Scientist: The target is a HAD family hydrolase from a Solirubrobacterales bacterium: MRAVTYDFWNTLMWAEPGMMGELRRGQIELAAEGIGLELPPDAIEQGLLAIGELHSEAWMRGELFNPRDGADHFIASLGEGTAEKHADALTAALLLDSVQPDLNIAPEVEDTLEVLKENGIRTAIVCDVGLAPSTVLRRSLESAGLIGLFDAWAFSDEVGHYKPSPEIFRHALESIEVAPEHAVHVGDLRRTDVAGSRSFGMTAVRYTGLLEDDDHESAEADHVITSHSEILKILGLSA

The starting minibinder is: MRRLPNGRYLVYVRPTGDADIERRNRLALSSVVQDFQEGQLPRVRDSSSVLDARGRLVGLEFASEDDAEALLRHVRIALRR

Structure prediction before any mutation:
């Protein structure tokens, strides 16, 4: 094996429960106050839940719903007149342009990536983004000191495809010049990470250290790990 | 959490008489539900929203006790912040 690709959410990094939603709500509140826009009662909460539901439904069908689509939908829900005058400020708030979420690094990630790099193993991220755009996730990797440990990135809002589509895996592996039969994908979900990587000809590893997948209808990965350092054994490297 | 007569499980914001506490609990619930909608929590089968008269999210109903317990645990963590 010459490469390992990684999912982002609940594999490399994670957010405390509710933190991203609270952050997004607070940014919209600040933006509205700063431009003198009075929002209807409960409009922020109801609008955020609505775009989240649209995202979840589209993601499950393999249909793209990018963070910008969510921002556009939220602003449209406020009415065409007043909201259109303030679209730039509200969009910036919805996309978290001015804040950095306080994300946690999963255990053993940094040490494992350093060993992979020392052994000439190429690495890439393969991530379906939700309502926080790839720019926010890159800033989080940079703040965590992890960005220099990856050779390439495939974020769905940049590539235009969700897992399990082969296109997002192809983008990652072409960027690091490794054939699928020489690559491993590590992620937490059977439907996306496992199914997509295996169907693209990669070895699938399911990481369970942060989140246990509840999709019992999809096939299991080639390997299941609870700690990131277990990938080193799978690759025949020393821990 | 409450087991319903139809065998489903309800996680809900309890009426306390204190509007600030109820708002805090409701917003914590909706923030955690947004994690689920963004795929940051396991997808929960057979959940349905419980809305109040103003359309605000005040609870969720689940077929699975384990799923309801998972939501409640995450909401409790969010409230501690």
């Amino acid at each position: 094996m010459r490469a390992v690709t990684y999912d982002f959410w609940n594999t490399l990094m994670w957010a405390e429960p509710g933190m991203m939603g609270e952050l997004r709500r607070g940014q919209i509140e600040l933006a509205a106050e700063g431009i003198g826009l009075e929002l209807p009662p409960d409009a922020i909460e109801q609008g955020l839940l609505a775009i989240g539901e649209l995202h979840s439904e589209a993601w499950m069908r393999g249909e793209l719903f990018n963070p910008r689509d969510g921002a556009d939908h939220f602003i449209a829900s406020l009415g065409e007149g007043t909201a259109e005058k303030h679209a730039d400020a509200l969009t910036a708030a919805l996309l978290l342009d001015s804040v950095q979420p306080d994300l946690n690094i999963a255990p053993e990630v940094e040490d494992t990536l350093e060993v992979l790099k020392e052994n000439g193993i190429r690495t890439a991220i393969v991530c379906d983004v939700g309502l926080a755009p790839s720019t926010v996730l890159r800033r989080s990797l940079e703040s965590a000191g992890l960005i220099g440990l990856f050779d390439a990135w495939a974020f769905s809002d940049e590539v235009g495809h969700y897992k399990p589509s082969p296109e997002i895996f192809r983008h990652a592996l072409e960027s690091i010049e490794v054939a699928p039969e020489h690559a491993v994908h590590v992620g937490d979900l059977r439907r996306t990470d496992v199914a997509g990587s295996r169907s693209f000809g990669m070895t699938a590893v399911r990481y369970t250290g942060l989140l246990e997948d509840d999709d019992h209808e999809s096939a299991e990965a080639d390997h299941v790990i609870t700690s990131h350092s277990e990938i080193l054994k799978i690759l025949g490297l020393s821990a | 959490m409450r087991r319903l007569p139809n065998g489903r499980y309800l996680v809900y914001v309890r009426p306390t008489g204190d509007a600030d506490i109820e708002r805090r609990n409701r917003l914590a619930l909706s923030s955690v539900v947004q994690d689920f909608q963004e795929g940051q929590l396991p997808r929960v089968r057979d959940s349905s929203s419980v809305l109040d008269a103003r359309g605000r999210l005040v609870g969720l109903e689940f077929a699975s006790e384990d799923d309801a317990e998972a939501l409640l645990r995450h909401v409790r963590i969010a409230l501690r912040r």

Colleague: Every structure here, and every gain, loss or lack of change, is a computational estimate rather than a measurement.

Scientist: What happens with R to Y at binder position 23 and R to E at 43?

Colleague: The modelled interaction gets much weaker. R23, in the first helix, had no lasting contact, and loop residue R43 only grazed target D214. The design has no reliable placement, and those sparse contacts don't explain why. Losing positive charge near an acidic surface may contribute.

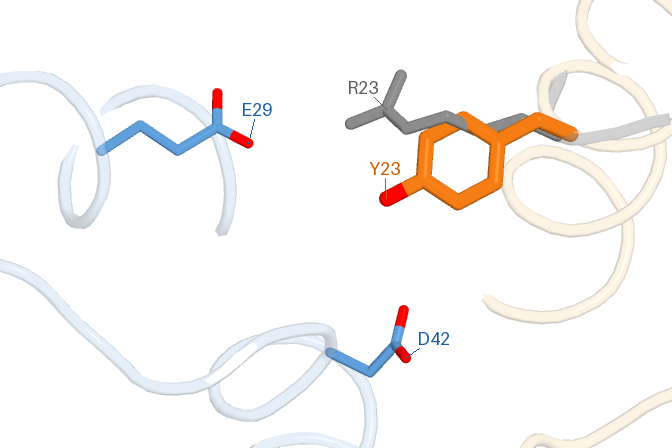
R to Y at 23 near target E29 and D42, with the old side chain gray, the new one orange and target residues blue. Here and below, any dashes link polar atoms that lie close in one sampled model; the text counts only contacts that most of the models share.

Scientist: How about D to T at 35, G to R at 55 and R to H at 56?

Colleague: That greatly weakens the modelled interaction. In the first helix, D35 hydrogen-bonded to the target's G18 backbone, while loop residues G55 and R56 skimmed target Q46 and rested against D42, respectively. No dependable pose remains, and any of the changes could be responsible.

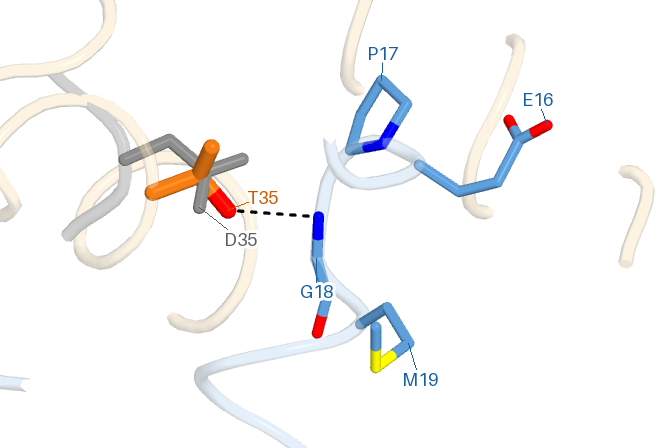
D to T at 35 beside target E16 through M19.

Scientist: And R to K at 26 with V to L at 32, both in the first helix?

Colleague: Again the modelled interaction is far weaker, with no trustworthy pose. R26 formed salt bridges with target D42 and E45, and V32 lay against target P17. Lysine keeps the charge but lacks arginine's broad hydrogen-bonding head, and leucine needs more room. Either might matter.

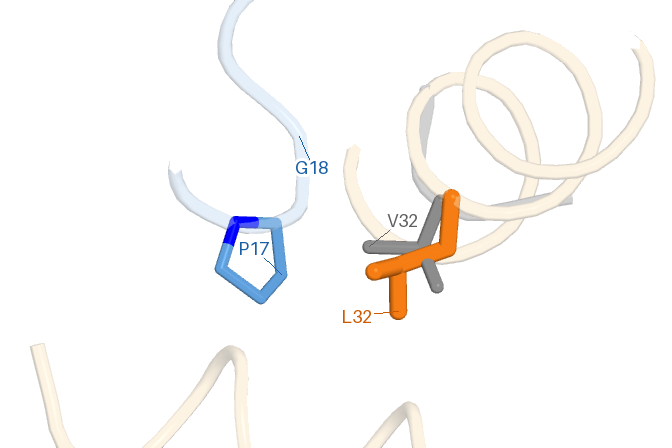
V to L at 32 beside target P17 and G18.

Scientist: What about the loop changes R to Y at 45 and L to K at 57?

Colleague: The modelled interaction weakens. R45 paired with target D215 and E217, whereas tyrosine finds no steady partner. K57 gives up leucine's packing on target L49 for a salt bridge to E53 and a backbone hydrogen bond to Q46, apparently too little compensation.

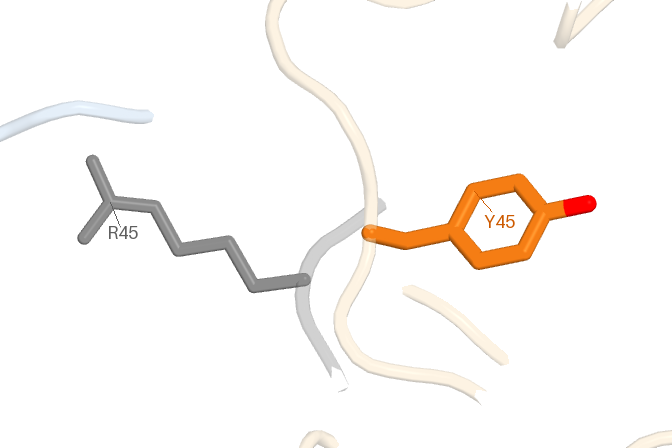
R to Y at 45, with no target residue close enough to draw.

Scientist: Suppose we change S to R at 31 and D to S at 35?

Colleague: The design comes out much weaker in the modelled interaction. S31 sat against target G18 and G21 and hydrogen-bonded to R25. Arginine could crowd that spot and repel R25, while serine may be too short for D35's backbone bond. With no convincing pose, these remain inferences.

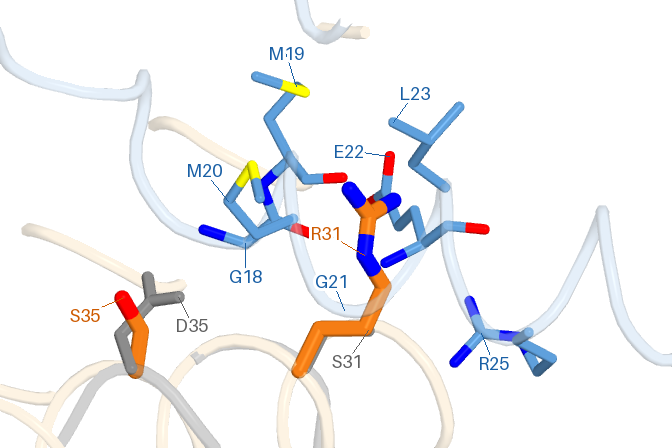
S to R at 31 and D to S at 35 beside target G18 through L23 and R25.

Scientist: What comes of L to D at 27, Q to S at 37 and R to W at 54?

Colleague: A weaker modelled interaction. In the first helix, D27 still touches target R25 but brings negative charge near E45. S37 trades glutamine's contacts with target L49 and E53 for one with L131, and hydrogen-bonds to the G52 backbone. Loop residue W54 loses the salt bridge to target D42. Poorer charge matching is a plausible cause.

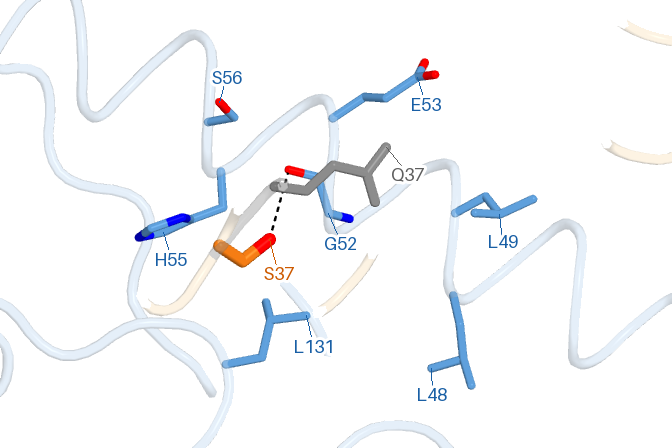
Q to S at 37 among target L49, G52, E53 and L131.

Scientist: And S to W at 30 with E to I at 38?

Colleague: The modelled interaction is essentially unchanged, so the start remains the baseline. Both sit in the first helix. Tryptophan extends serine's contact with target E45 and L49 to G21, R25 and L48. I38 still touches target L131 but loses glutamate's bond to that backbone and its salt bridge to R24. Gain and loss may cancel.

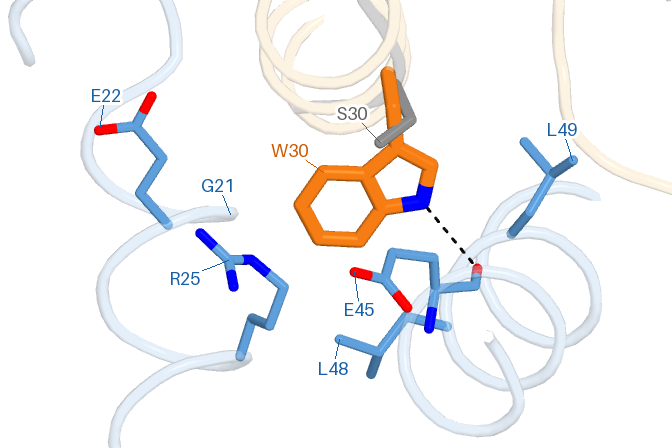
S to W at 30 near target G21, R25, E45, L48 and L49.

Scientist: What about G to F at 39 and H to I at 74?

Colleague: The modelled interaction gets stronger, and this becomes the baseline. G39, late in the first helix, hardly reached target N10. Phenylalanine now nestles against target W9, A15 and M20, although binder Q40 loses its hold on W9 and N10. In the second helix, I74 touches target P17 as histidine did. Covering a hydrophobic patch is the likelier explanation, though neither change appears alone.

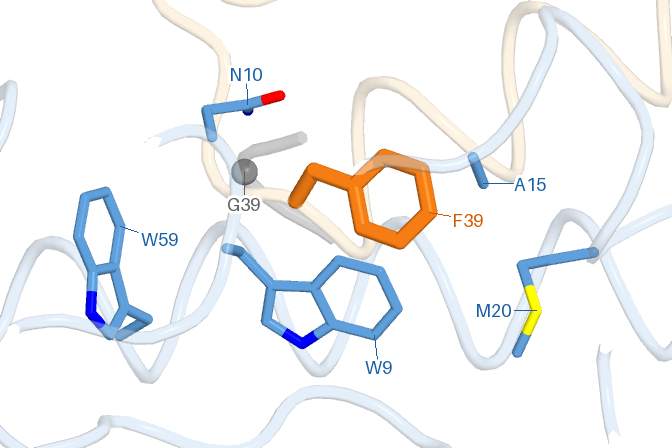
G to F at 39 among target W9, N10, A15, M20 and W59.

Scientist: From there, P to R at 42 and L to F at 57?

Colleague: Together they weaken the modelled interaction. Loop residue R42 gains a salt bridge to target D214, which proline only brushed, and F57 still meets target L49. But binder R54 loses its bonds to target D42 and Q46, so the larger ring may disturb that loop.

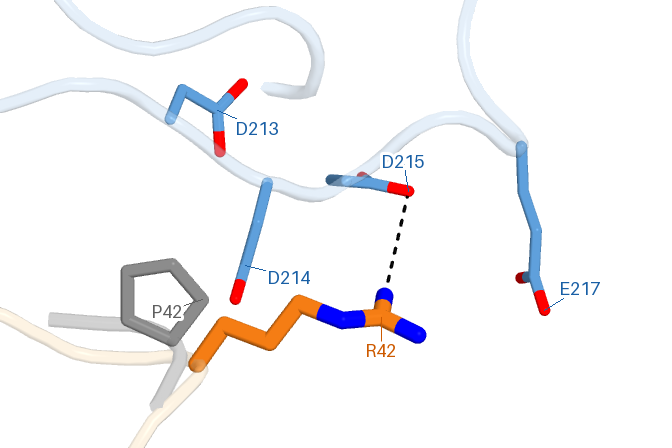
P to R at 42 near target D213, D214, D215 and E217.

Scientist: How do E to L at 38 and Q to H at 40 fare?

Colleague: The modelled interaction is weaker. L38 packs against target H55, G130 and L131, but cannot make glutamate's salt bridge to R24 or its bonds to the L131 and A132 backbone. H40 keeps the contact with target W59 and adds a hydrogen bond to H55, seemingly without making up the loss.

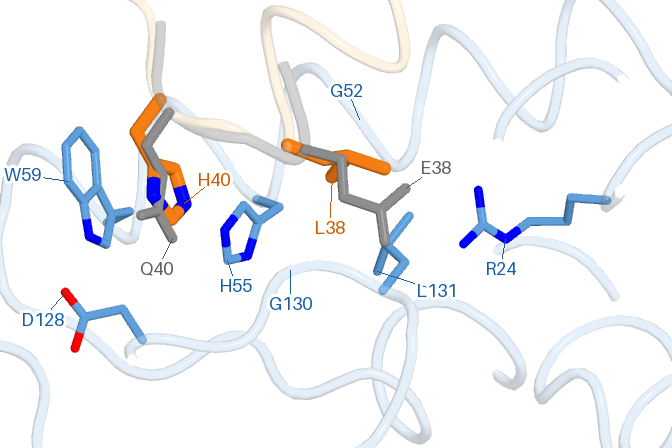
E to L at 38 and Q to H at 40 near target R24, H55, W59 and L131.

Scientist: And E to Q at 38 with L to I at 57?

Colleague: A large weakening of the modelled interaction follows. Q38 meets target R24 with a hydrogen bond in place of a salt bridge, and lets go of L131 and A132. I57 still touches target L49. Lost charge or isoleucine's different branching could contribute, but the contacts hardly explain so large a drop.

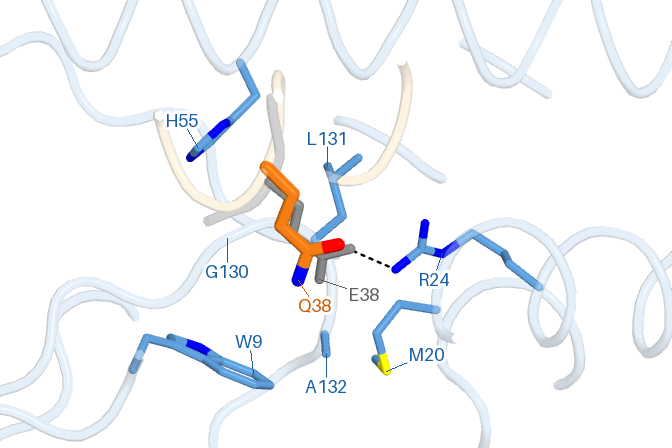
E to Q at 38 near target R24, G130, L131 and A132.

Scientist: What of R to E at 26 and E to F at 38?

Colleague: They leave the modelled interaction far weaker. Reversing the charge at 26 removes the salt bridges to target D42 and E45. F38 spreads over target I51, G52, H55, G130 and L131, but drops glutamate's polar bonds. The broader packing does not appear to offset those losses.

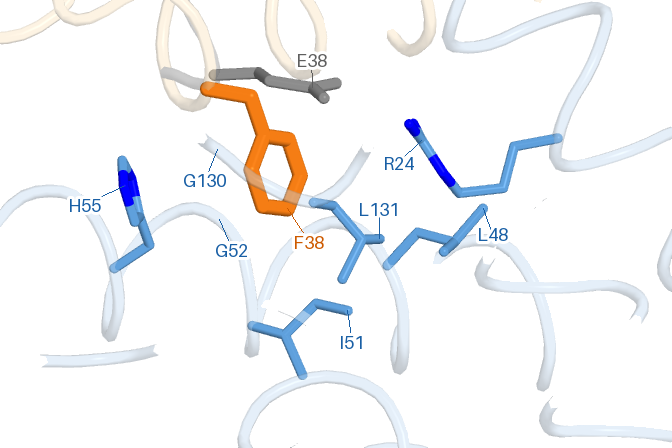
E to F at 38 among target R24, I51, G52, H55 and L131.

Scientist: What does L to R at 41 do, with I to D at 74?

Colleague: The modelled interaction strengthens, making this the baseline, with F39 retained. Loop residue 41 still rests on target L211, and 74 on target P17, so the contacts don't explain the gain.

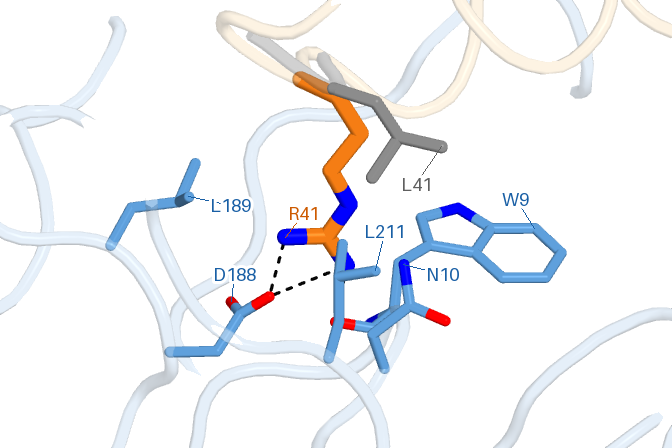
L to R at 41 near target W9, N10, D188, L189 and L211.

Scientist: Then E to N at 38 and Q to M at 40?

Colleague: The modelled interaction stays about level, and the baseline stands. N38 loses the salt bridge to target R24 but keeps the packing and backbone bond at L131. M40 moves from target W59 to the hydrophobic W9 and M20, which may compensate. The salt bridge therefore seems dispensable in some combinations.

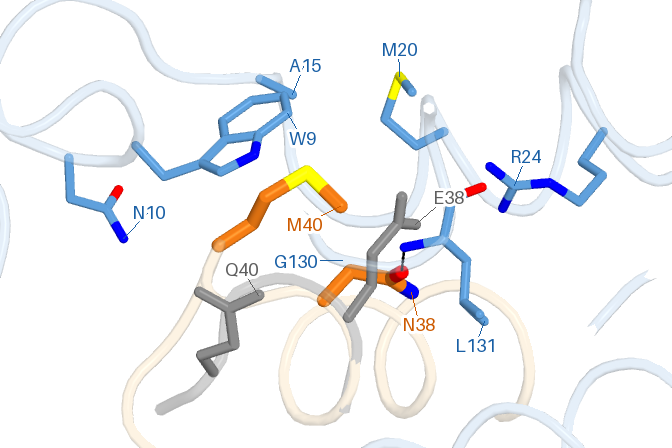
E to N at 38 and Q to M at 40 near target W9, M20, R24 and L131.

Scientist: How about Q to L at 37, R to Q at 41 and P to Y at 42?

Colleague: This gives a stronger modelled interaction, and all three join the baseline. Glutamine at 37 touched only target G52, while leucine also lies along E53 and S56. Q41 leaves target L211 to hydrogen-bond with S56 and touch M60. Y42 covers target L211 and D214 and bonds to the E212 backbone, where proline made little contact. The wider coverage probably helps, though no single change can take the credit.

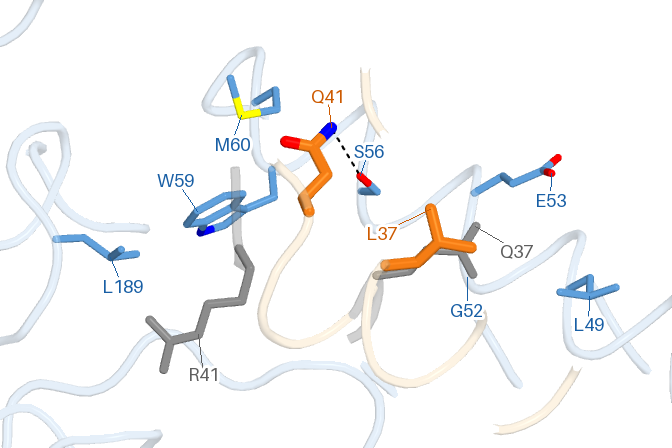
Q to L at 37 and R to Q at 41 near target G52, E53, S56 and M60.

Scientist: And R to N at 43 with L to V at 57?

Colleague: Here the modelled interaction weakens. N43 only skims target D214, where arginine had no stable contact, and the shorter V57 still reaches target L49. Binder Q40 and Y42 both lose target L211, and binder S31 its bond to R25, suggesting a shifted fit.

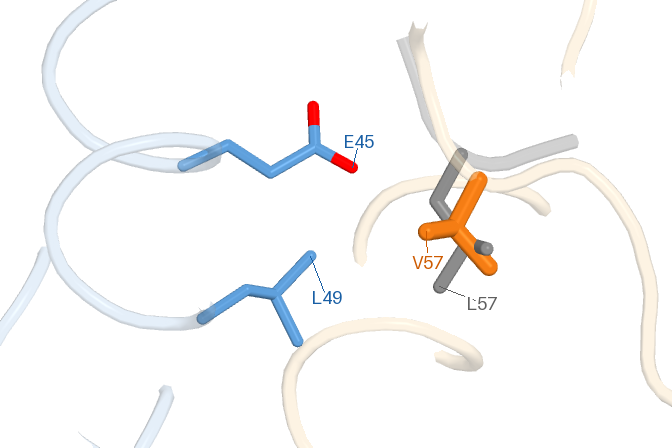
L to V at 57 beside target E45 and L49.

Scientist: What about D to E at 35 and L to D at 57?

Colleague: The modelled interaction becomes much weaker. E35 preserves aspartate's hydrogen bonds to the target backbone from G18 through G21. D57, however, almost loses target L49, and binder R26 parts from target E45. A charge facing a hydrophobic side chain looks the likelier problem, though glutamate's extra length may also cost something.

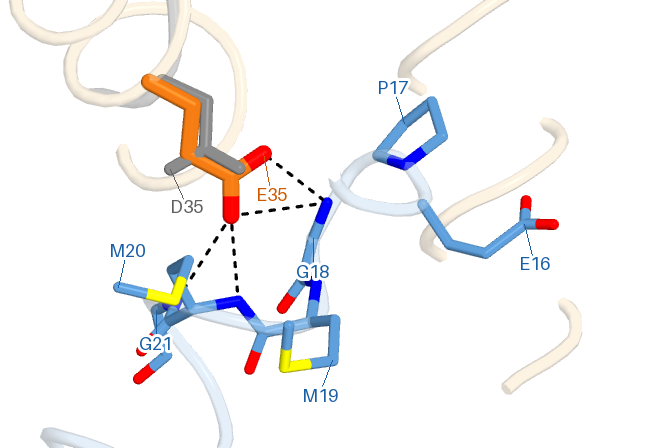
D to E at 35 beside target E16 through G21.

Scientist: And R to K at 26, L to I at 37 and E to L at 38?

Colleague: The result is a far weaker modelled interaction. K26 doesn't maintain the salt bridge to target E45, and I37 no longer reaches target S56. L38 touches target H55 and L131 but gives up the R24 salt bridge and the L131 backbone bond. These losses along one helix may add up.

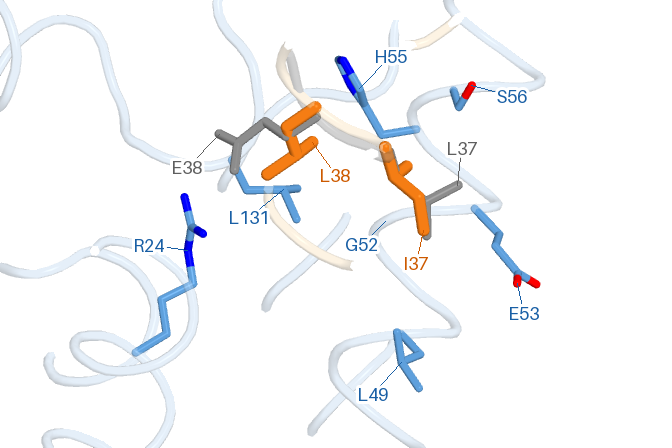
E to L at 38 and L to I at 37 near target R24, G52, H55, S56 and L131.

Scientist: Which design is best overall?

Colleague: The baseline carrying L37, F39, Q41, Y42 and D74, whose modelled interaction is much stronger than the start's, with a confidently predicted interface: MRRLPNGRYLVYVRPTGDADIERRNRLALSSVVQDFLEFQQYRVRDSSSVLDARGRLVGLEFASEDDAEALLRDVRIALRR

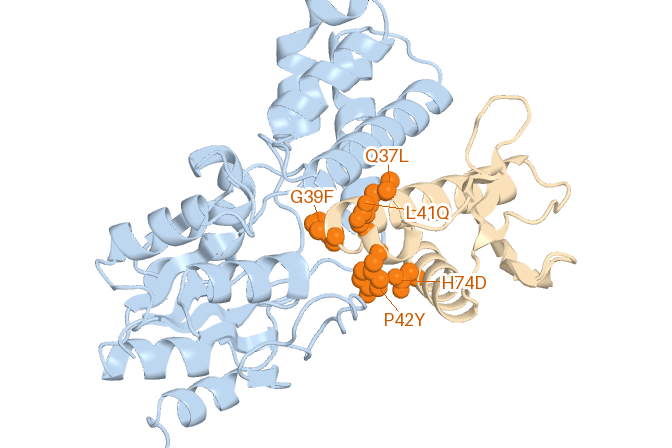
The final complex, with the target pale blue, the binder pale orange and side chains that differ from the start as orange spheres.

Scientist: So what does this target want from a binder?

Colleague: The predictions favor a first helix that combines polar anchors with hydrophobic packing, although changes always came in groups, so individual roles are inferred. The anchors are binder R26 at target E45, a small S31 by G18 and G21, D35 on the G18 to G21 backbone, and E38 at R24 and L131.

For packing, they favor an aromatic at binder 39 against target W9 and M20, leucine at 37 along G52 to S56, and leucine at 57 on L49. In the loop after the first helix, polar Q41 suits target S56 and aromatic Y42 suits L211. Binder position 74, against target P17, seems more tolerant.

The predictions argue against replacing binder R26, D35 or L57, even with similar residues, and against negative charge near target D42 and E45. Trading E38's polar bonds for hydrophobic bulk is also disfavored, since such designs at best break even.